Researcher: The target is the bacterial hydrogenase maturation factor HypA: MHEMSLASALMEEIDRISRQNNILRIDEVELRIGVLKQVVPQVMEEAFRAVSLGTLAEGAILRQVEIGARALCEDCGMEFVPAPDDFLCPVCGKFSRNLLEGDEILLGSLTCVT

The starting minibinder is: NRRPTIYVIQLRTPAGDAIALIVVYDDGEVTMTIELPPGISDRDRRRFEARAERERRRLAAEARRAVAAQ

Predicted starting complex, target first:
Amino acid sequence: MHEMSLASALMEEIDRISRQNNILRIDEVELRIGVLKQVVPQVMEEAFRAVSLGTLAEGAILRQVEIGARALCEDCGMEFVPAPDDFLCPVCGKFSRNLLEGDEILLGSLTCVT
Amino acid sequence: NRRPTIYVIQLRTPAGDAIALIVVYDDGEVTMTIELPPGISDRDRRRFEARAERERRRLAAEARRAVAAQ
């Protein structure tokens, strides 16, 4: 996953919300990242710092919250914890990539001045 | 100058993204706005609105406790 592209998309969402809420400055951004996205936190932080220069989010702390993975076995209905290289159901042994969580990247919250 | 925290709740649906913004102020005031994509199914709308309201209530209770602790 290209962290620079993710940071640009994040900044676009921040800009939209900020205009809708008359925000003057962003002090902290919470970003929720699924473990299966395989984002490198230091690279993401540097990318966000770069895209936020000259914006209302310049200098904001990027707080990255990891979201664990959960999958649903389509054959037996059990929920299980997959790994990036292991999507086998521990009960029946069938492969499932039906993800309930762990493959998302979402803006969680903004701490602001209005 | 107020210093709110804006919580973002979103759900991807076949019709587009449903988004709720829950704004929590230091004085305990909480507001919520919801933006739904046109054509969202009744099932997806109901699930999203229920989730957003649950989060609003949770955040409001937390905000009340934080103010009381000051």

Modeller: Every structure and outcome here reflects how a prediction sees the interface, and none comes from an experiment.

Researcher: The first mutant is R3W. In the binder's first strand, R3 forms a salt bridge with target D27, rests against V113 and sits near the positive R25. What does tryptophan do?

Modeller: It makes a far poorer predicted binder, so the starting design remains our template. W3 keeps the V113 contact but has no charge to pair with D27. That salt bridge probably outweighs any repulsion from R25.

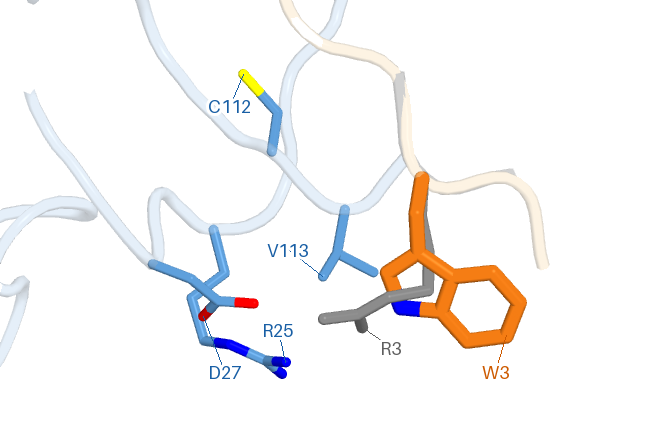
R3W beside target R25, D27, C112 and V113, with the old side chain gray, the new one orange and target residues blue. These views use one predicted model apiece and draw its polar contacts as dashes; only those that persist from model to model count as bonds in the text.

Researcher: How about T5W? Binder T5, on the same strand, only grazes target S109, L110 and T111.

Modeller: The predicted loss is large, and the mutant cannot be placed reliably on the target. This binder strand pairs with a target strand through its backbone, and a bulky indole may be hard to fit beside that pairing.

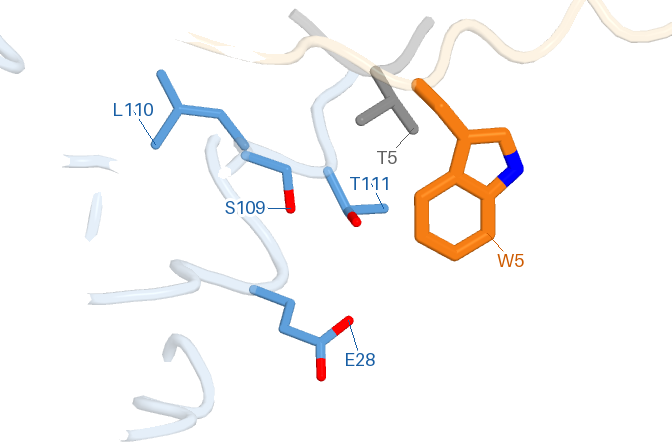
T5W with target E28, S109, L110 and T111.

Researcher: Binder R2 makes hydrogen bonds with target T114, involving the backbone. What happens with R2L?

Modeller: It comes out behind in the prediction. L2 retains the bond between the backbones but gives up the other hydrogen bonding to T114, and binder R3 loses touch with target V113. Leucine may hold this end of the strand less well than arginine.

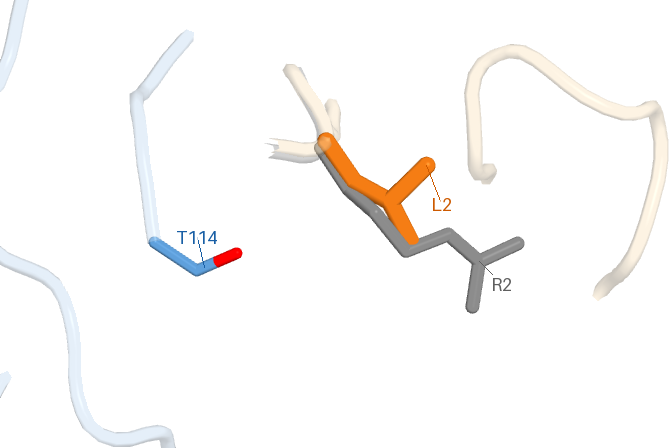
R2L next to target T114.

Researcher: Further along the first strand, binder Q10 brushes target E13 and L106. And Q10M?

Modeller: That is a poorer predicted binder. Methionine does settle against target L106, but binder N1 loses its contact with target V113. Glutamine's polar tip may suit the neighbourhood of E13 better, though the contacts don't establish a cause.

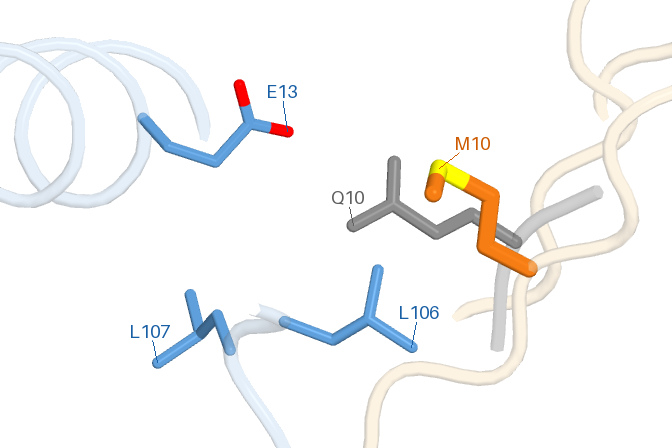
Q10M among target E13, L106 and L107.

Researcher: R2N puts a short polar side chain at the binder position that hydrogen bonds with target T114. How does it fare?

Modeller: The result is a predicted loss. N2 preserves the hydrogen bonding to T114, while binder N1 comes away from target V113. So those bonds alone can't explain the preference for arginine. Both substitutions here cost a neighbour its V113 contact, suggesting that R2 helps position the end of the chain.

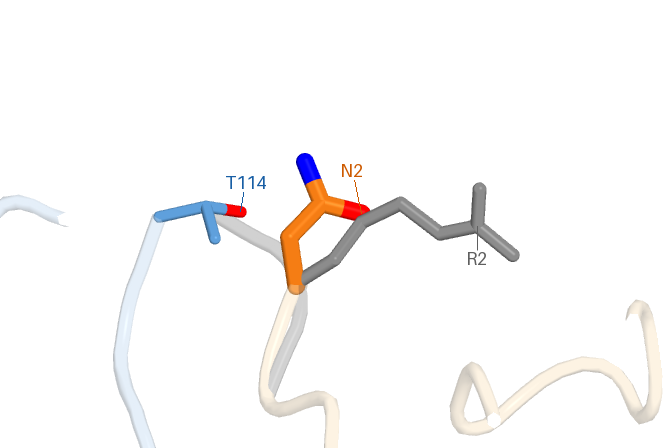
R2N alongside target T114.

Researcher: Binder I6 nestles among target I17, N21, I23 and C112, and its backbone hydrogen bonds to that of L110. What about I6L?

Modeller: It falls far behind in the prediction, with no dependable bound arrangement. Leucine is the same size, but isoleucine branches at the beta carbon, which favors strands and gives it a different outline. Shape probably matters here as well as hydrophobicity.

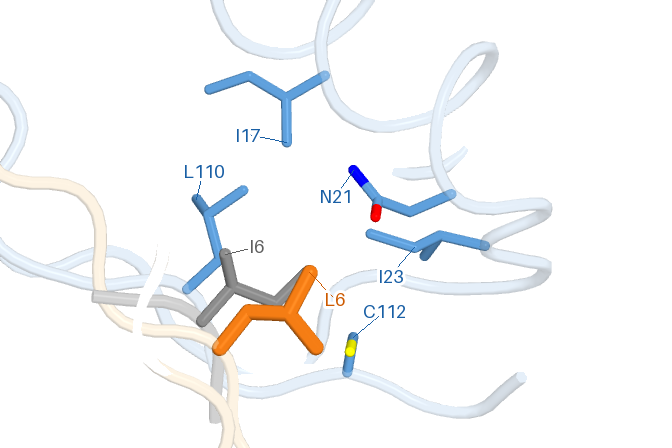
I6L amid target I17, N21, I23, L110 and C112.

Researcher: On the binder's third strand, E35 has only glancing contact with target R16 and Q20. What does E35Q do?

Modeller: It gives a poorer predicted binder. Q35 still skims Q20 but no longer reaches R16. Removing the negative charge may weaken an attraction to that arginine, although such faint contacts are thin evidence.

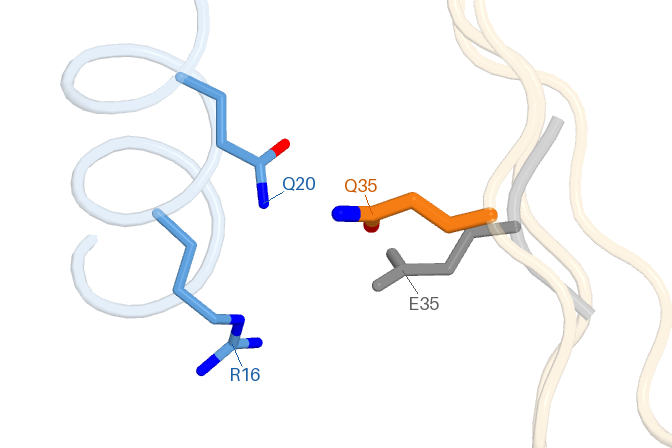
E35Q near target R16 and Q20.

Researcher: Next is Y7M, in the binder's first strand, where the tyrosine lies against target S109.

Modeller: That brings a large predicted loss, and the mutant's position on the target becomes uncertain. A flat, rigid ring may cover the small serine and support the paired strands in a way that flexible methionine cannot.

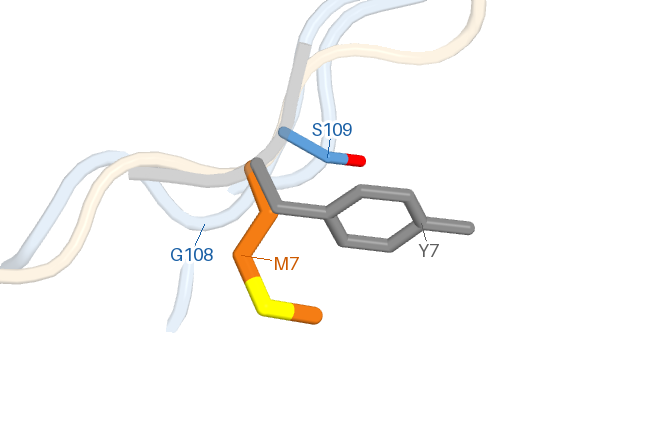
Y7M laid onto the template's pose, with target G108 and S109.

Researcher: What about T5I, at the binder threonine that lightly touches target S109, L110 and T111?

Modeller: This mutant is a better predicted binder and becomes the template. I5 now sits firmly against T111. Isoleucine keeps threonine's strand-friendly branching and adds nonpolar surface, which probably improves the fit without the bulk of tryptophan.

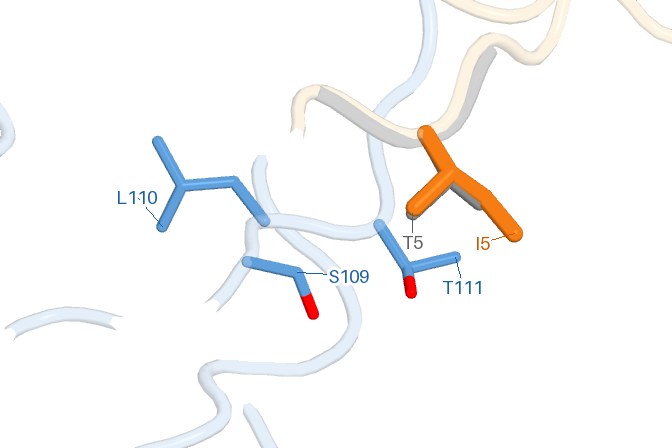
T5I facing target S109, L110 and T111.

Researcher: With I5 in place, what does Q10E do? The binder's glutamine still just skirts target E13 and L106.

Modeller: It comes out far behind in the prediction. E10 puts a negative charge close to target E13. Since glutamate and glutamine are almost identical in shape, repulsion is the likely reason.

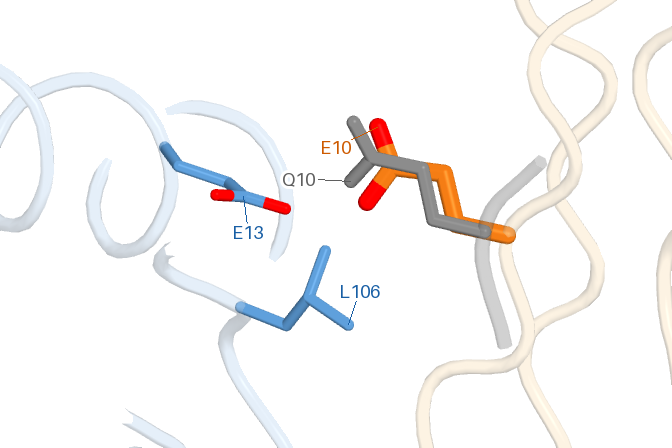
Q10E with target E13 and L106.

Researcher: And I6F, replacing the binder isoleucine that lies among target I17, N21, I23 and C112?

Modeller: The template stays, because this is a predicted loss. F6 keeps the backbone bond to target L110 and the contacts with N21, I23 and C112, but trades I17 for T114. The ring seems to lean away from I17 on the target's helix, filling the site differently from isoleucine.

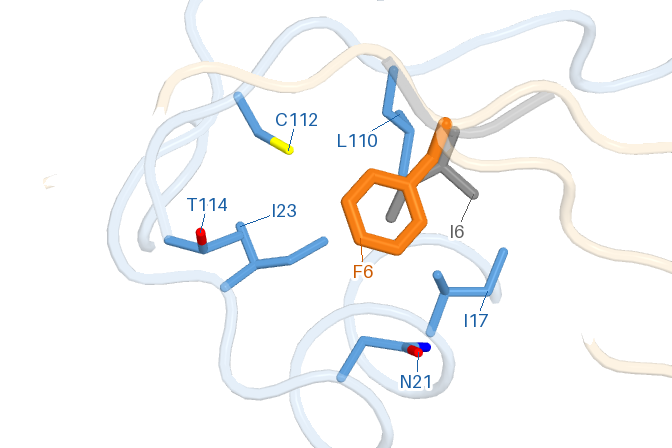
I6F surrounded by target I17, N21, I23, L110, C112 and T114.

Researcher: In the binder's second strand, L21 also leans on target I17. How does L21P compare?

Modeller: It is about level in the prediction, so the template keeps leucine. P21 still meets I17. Proline often disrupts strands, but here its nonpolar ring appears to be an adequate stand-in.

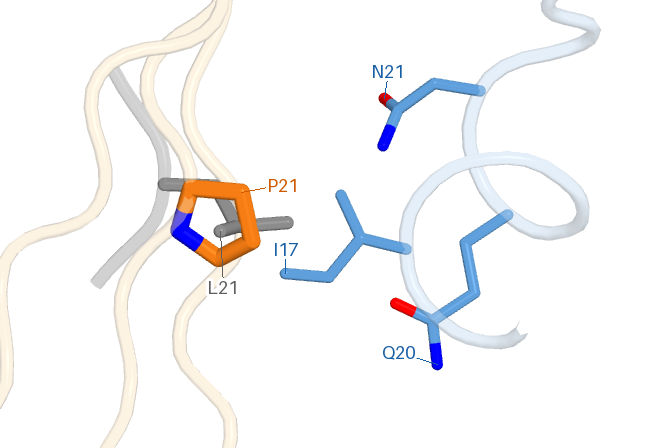
L21P beside target I17, Q20 and N21.

Researcher: Then Q10V, where the binder's glutamine is in slight contact with target E13 and L106?

Modeller: Valine makes a much poorer predicted binder. V10 finds no consistent partner and the binder shifts, so that its N1 leaves target V113 and its R3 moves away from target R25. Taken with methionine and glutamate, this suggests a preference for a polar, uncharged side chain, despite how little Q10 touches.

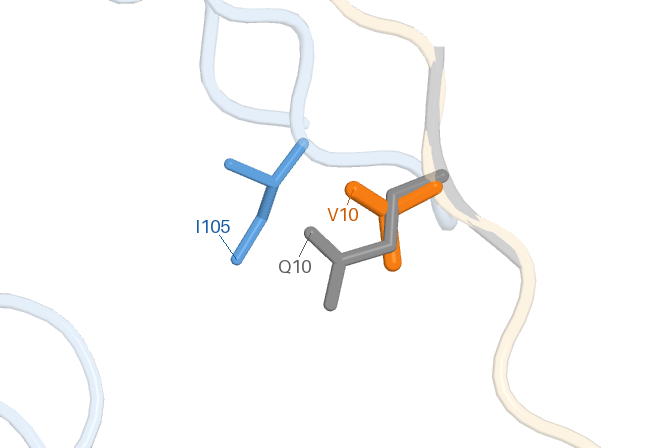
Q10V with target I105, the template laid onto the mutant's pose.

Researcher: What does I6Y do in the space that binder I6 occupies between target I17, N21, I23 and C112?

Modeller: The predicted loss is large, and no trustworthy binding pose emerges. Tyrosine adds a hydroxyl to phenylalanine's ring, and that may be hard to accommodate in a mostly nonpolar site. All the substitutions here point to a need for isoleucine's particular shape.

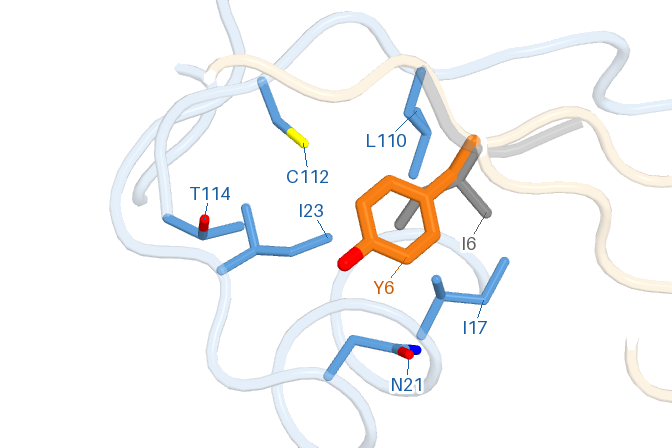
I6Y among target I17, N21, I23, L110, C112 and T114.

Researcher: Binder V23, in the second strand, scarcely reaches target N21. How about V23D?

Modeller: It lands far behind in the prediction, without a well-defined place on the target. So light a contact explains little. Aspartate is a poor strand former and costly to bury, so it might disturb the binder's own sheet or the edge of the interface.

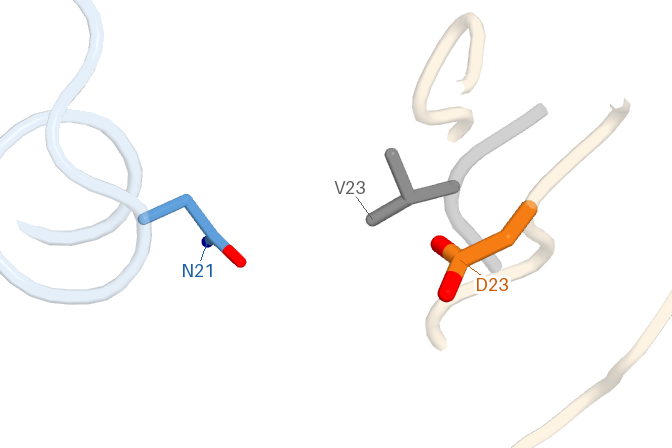
V23D near target N21.

Researcher: In this template, N1 on the binder's terminal loop touches target V113 and T114 and hydrogen bonds to the T114 backbone. What about N1E?

Modeller: The prediction is essentially unchanged, and N1 stays. E1 keeps the V113 contact and loses those with T114. Chain ends are often mobile, so these interactions may contribute little.

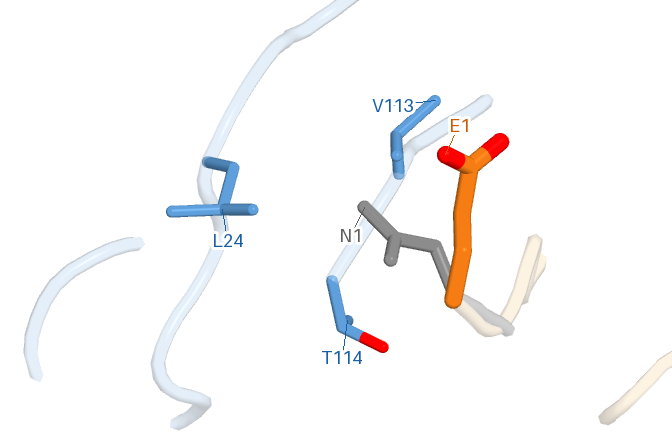
N1E with target L24, V113 and T114.

Researcher: Binder P4, in the first strand, rests against target C112 and T114 and shares a backbone hydrogen bond with C112. What happens with P4A?

Modeller: That is a predicted gain, and it joins I5 in the template. A4 keeps the backbone pairing with C112 but gives up the packing against both residues, so added contact isn't the explanation. Proline restricts the backbone and lacks an amide hydrogen, and alanine may let the strand pair more comfortably.

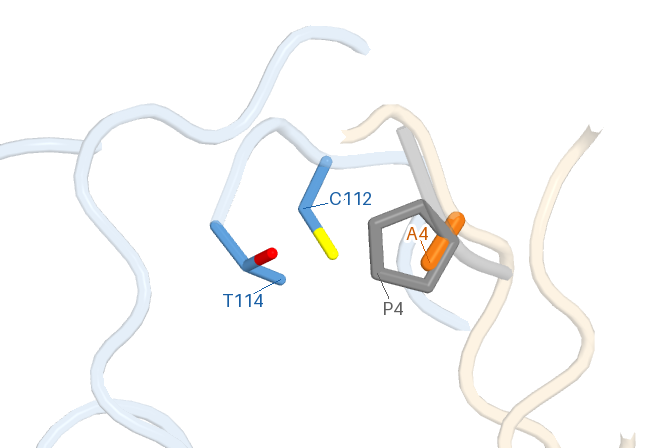
P4A next to target C112 and T114.

Researcher: Binder E35 now hydrogen bonds to target Q20. What does E35L do?

Modeller: It shows neither a clear predicted gain nor a loss, so E35 is kept. L35 merely brushes Q20, which suggests the hydrogen bond is dispensable. Leucine also removes the charge, so charge alone can't account for the E35Q result, though that mutant had a different template.

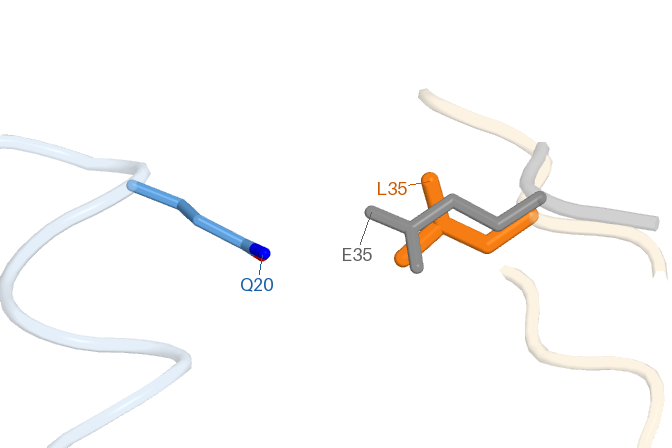
E35L alongside target Q20.

Researcher: Which design is best overall?

Modeller: The one carrying P4A and T5I. It is a far better predicted binder than the starting design, and its interface is modelled with confidence.

Its sequence is: NRRAIIYVIQLRTPAGDAIALIVVYDDGEVTMTIELPPGISDRDRRRFEARAERERRRLAAEARRAVAAQ

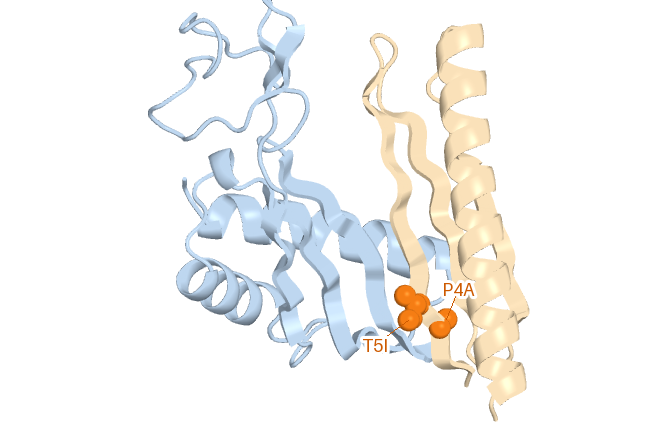
The final complex, with the target pale blue, the binder pale orange and the side chains that differ from the start as orange spheres.

Researcher: So what does this target want from a binder?

Modeller: The predictions favor a strand that pairs with the target's own, with binder positions 2, 4, 6 and 8 bonding to the backbones of target T114, C112, L110 and G108. Along it, they favor isoleucine at 6, tucked among target I17, N21, I23 and C112, and a compact, branched, nonpolar residue at 5 against target T111. They prefer alanine to proline at 4, tyrosine at 7 over target S109, and arginine at both 2 and 3, the latter paired with target D27. Position 10 does best with neutral, polar glutamine. Binder V8 lies against target L107 and G108, but no mutant tests it.

Binder positions 1 and 21 each tolerate the substitution tried, while 35 accepts leucine but fares worse with glutamine. The predictions argue against tryptophan at 3 or 5, leucine or aromatic rings at 6, methionine at 7, aspartate at 23, and either nonpolar side chains at 10 or a negative charge there beside target E13.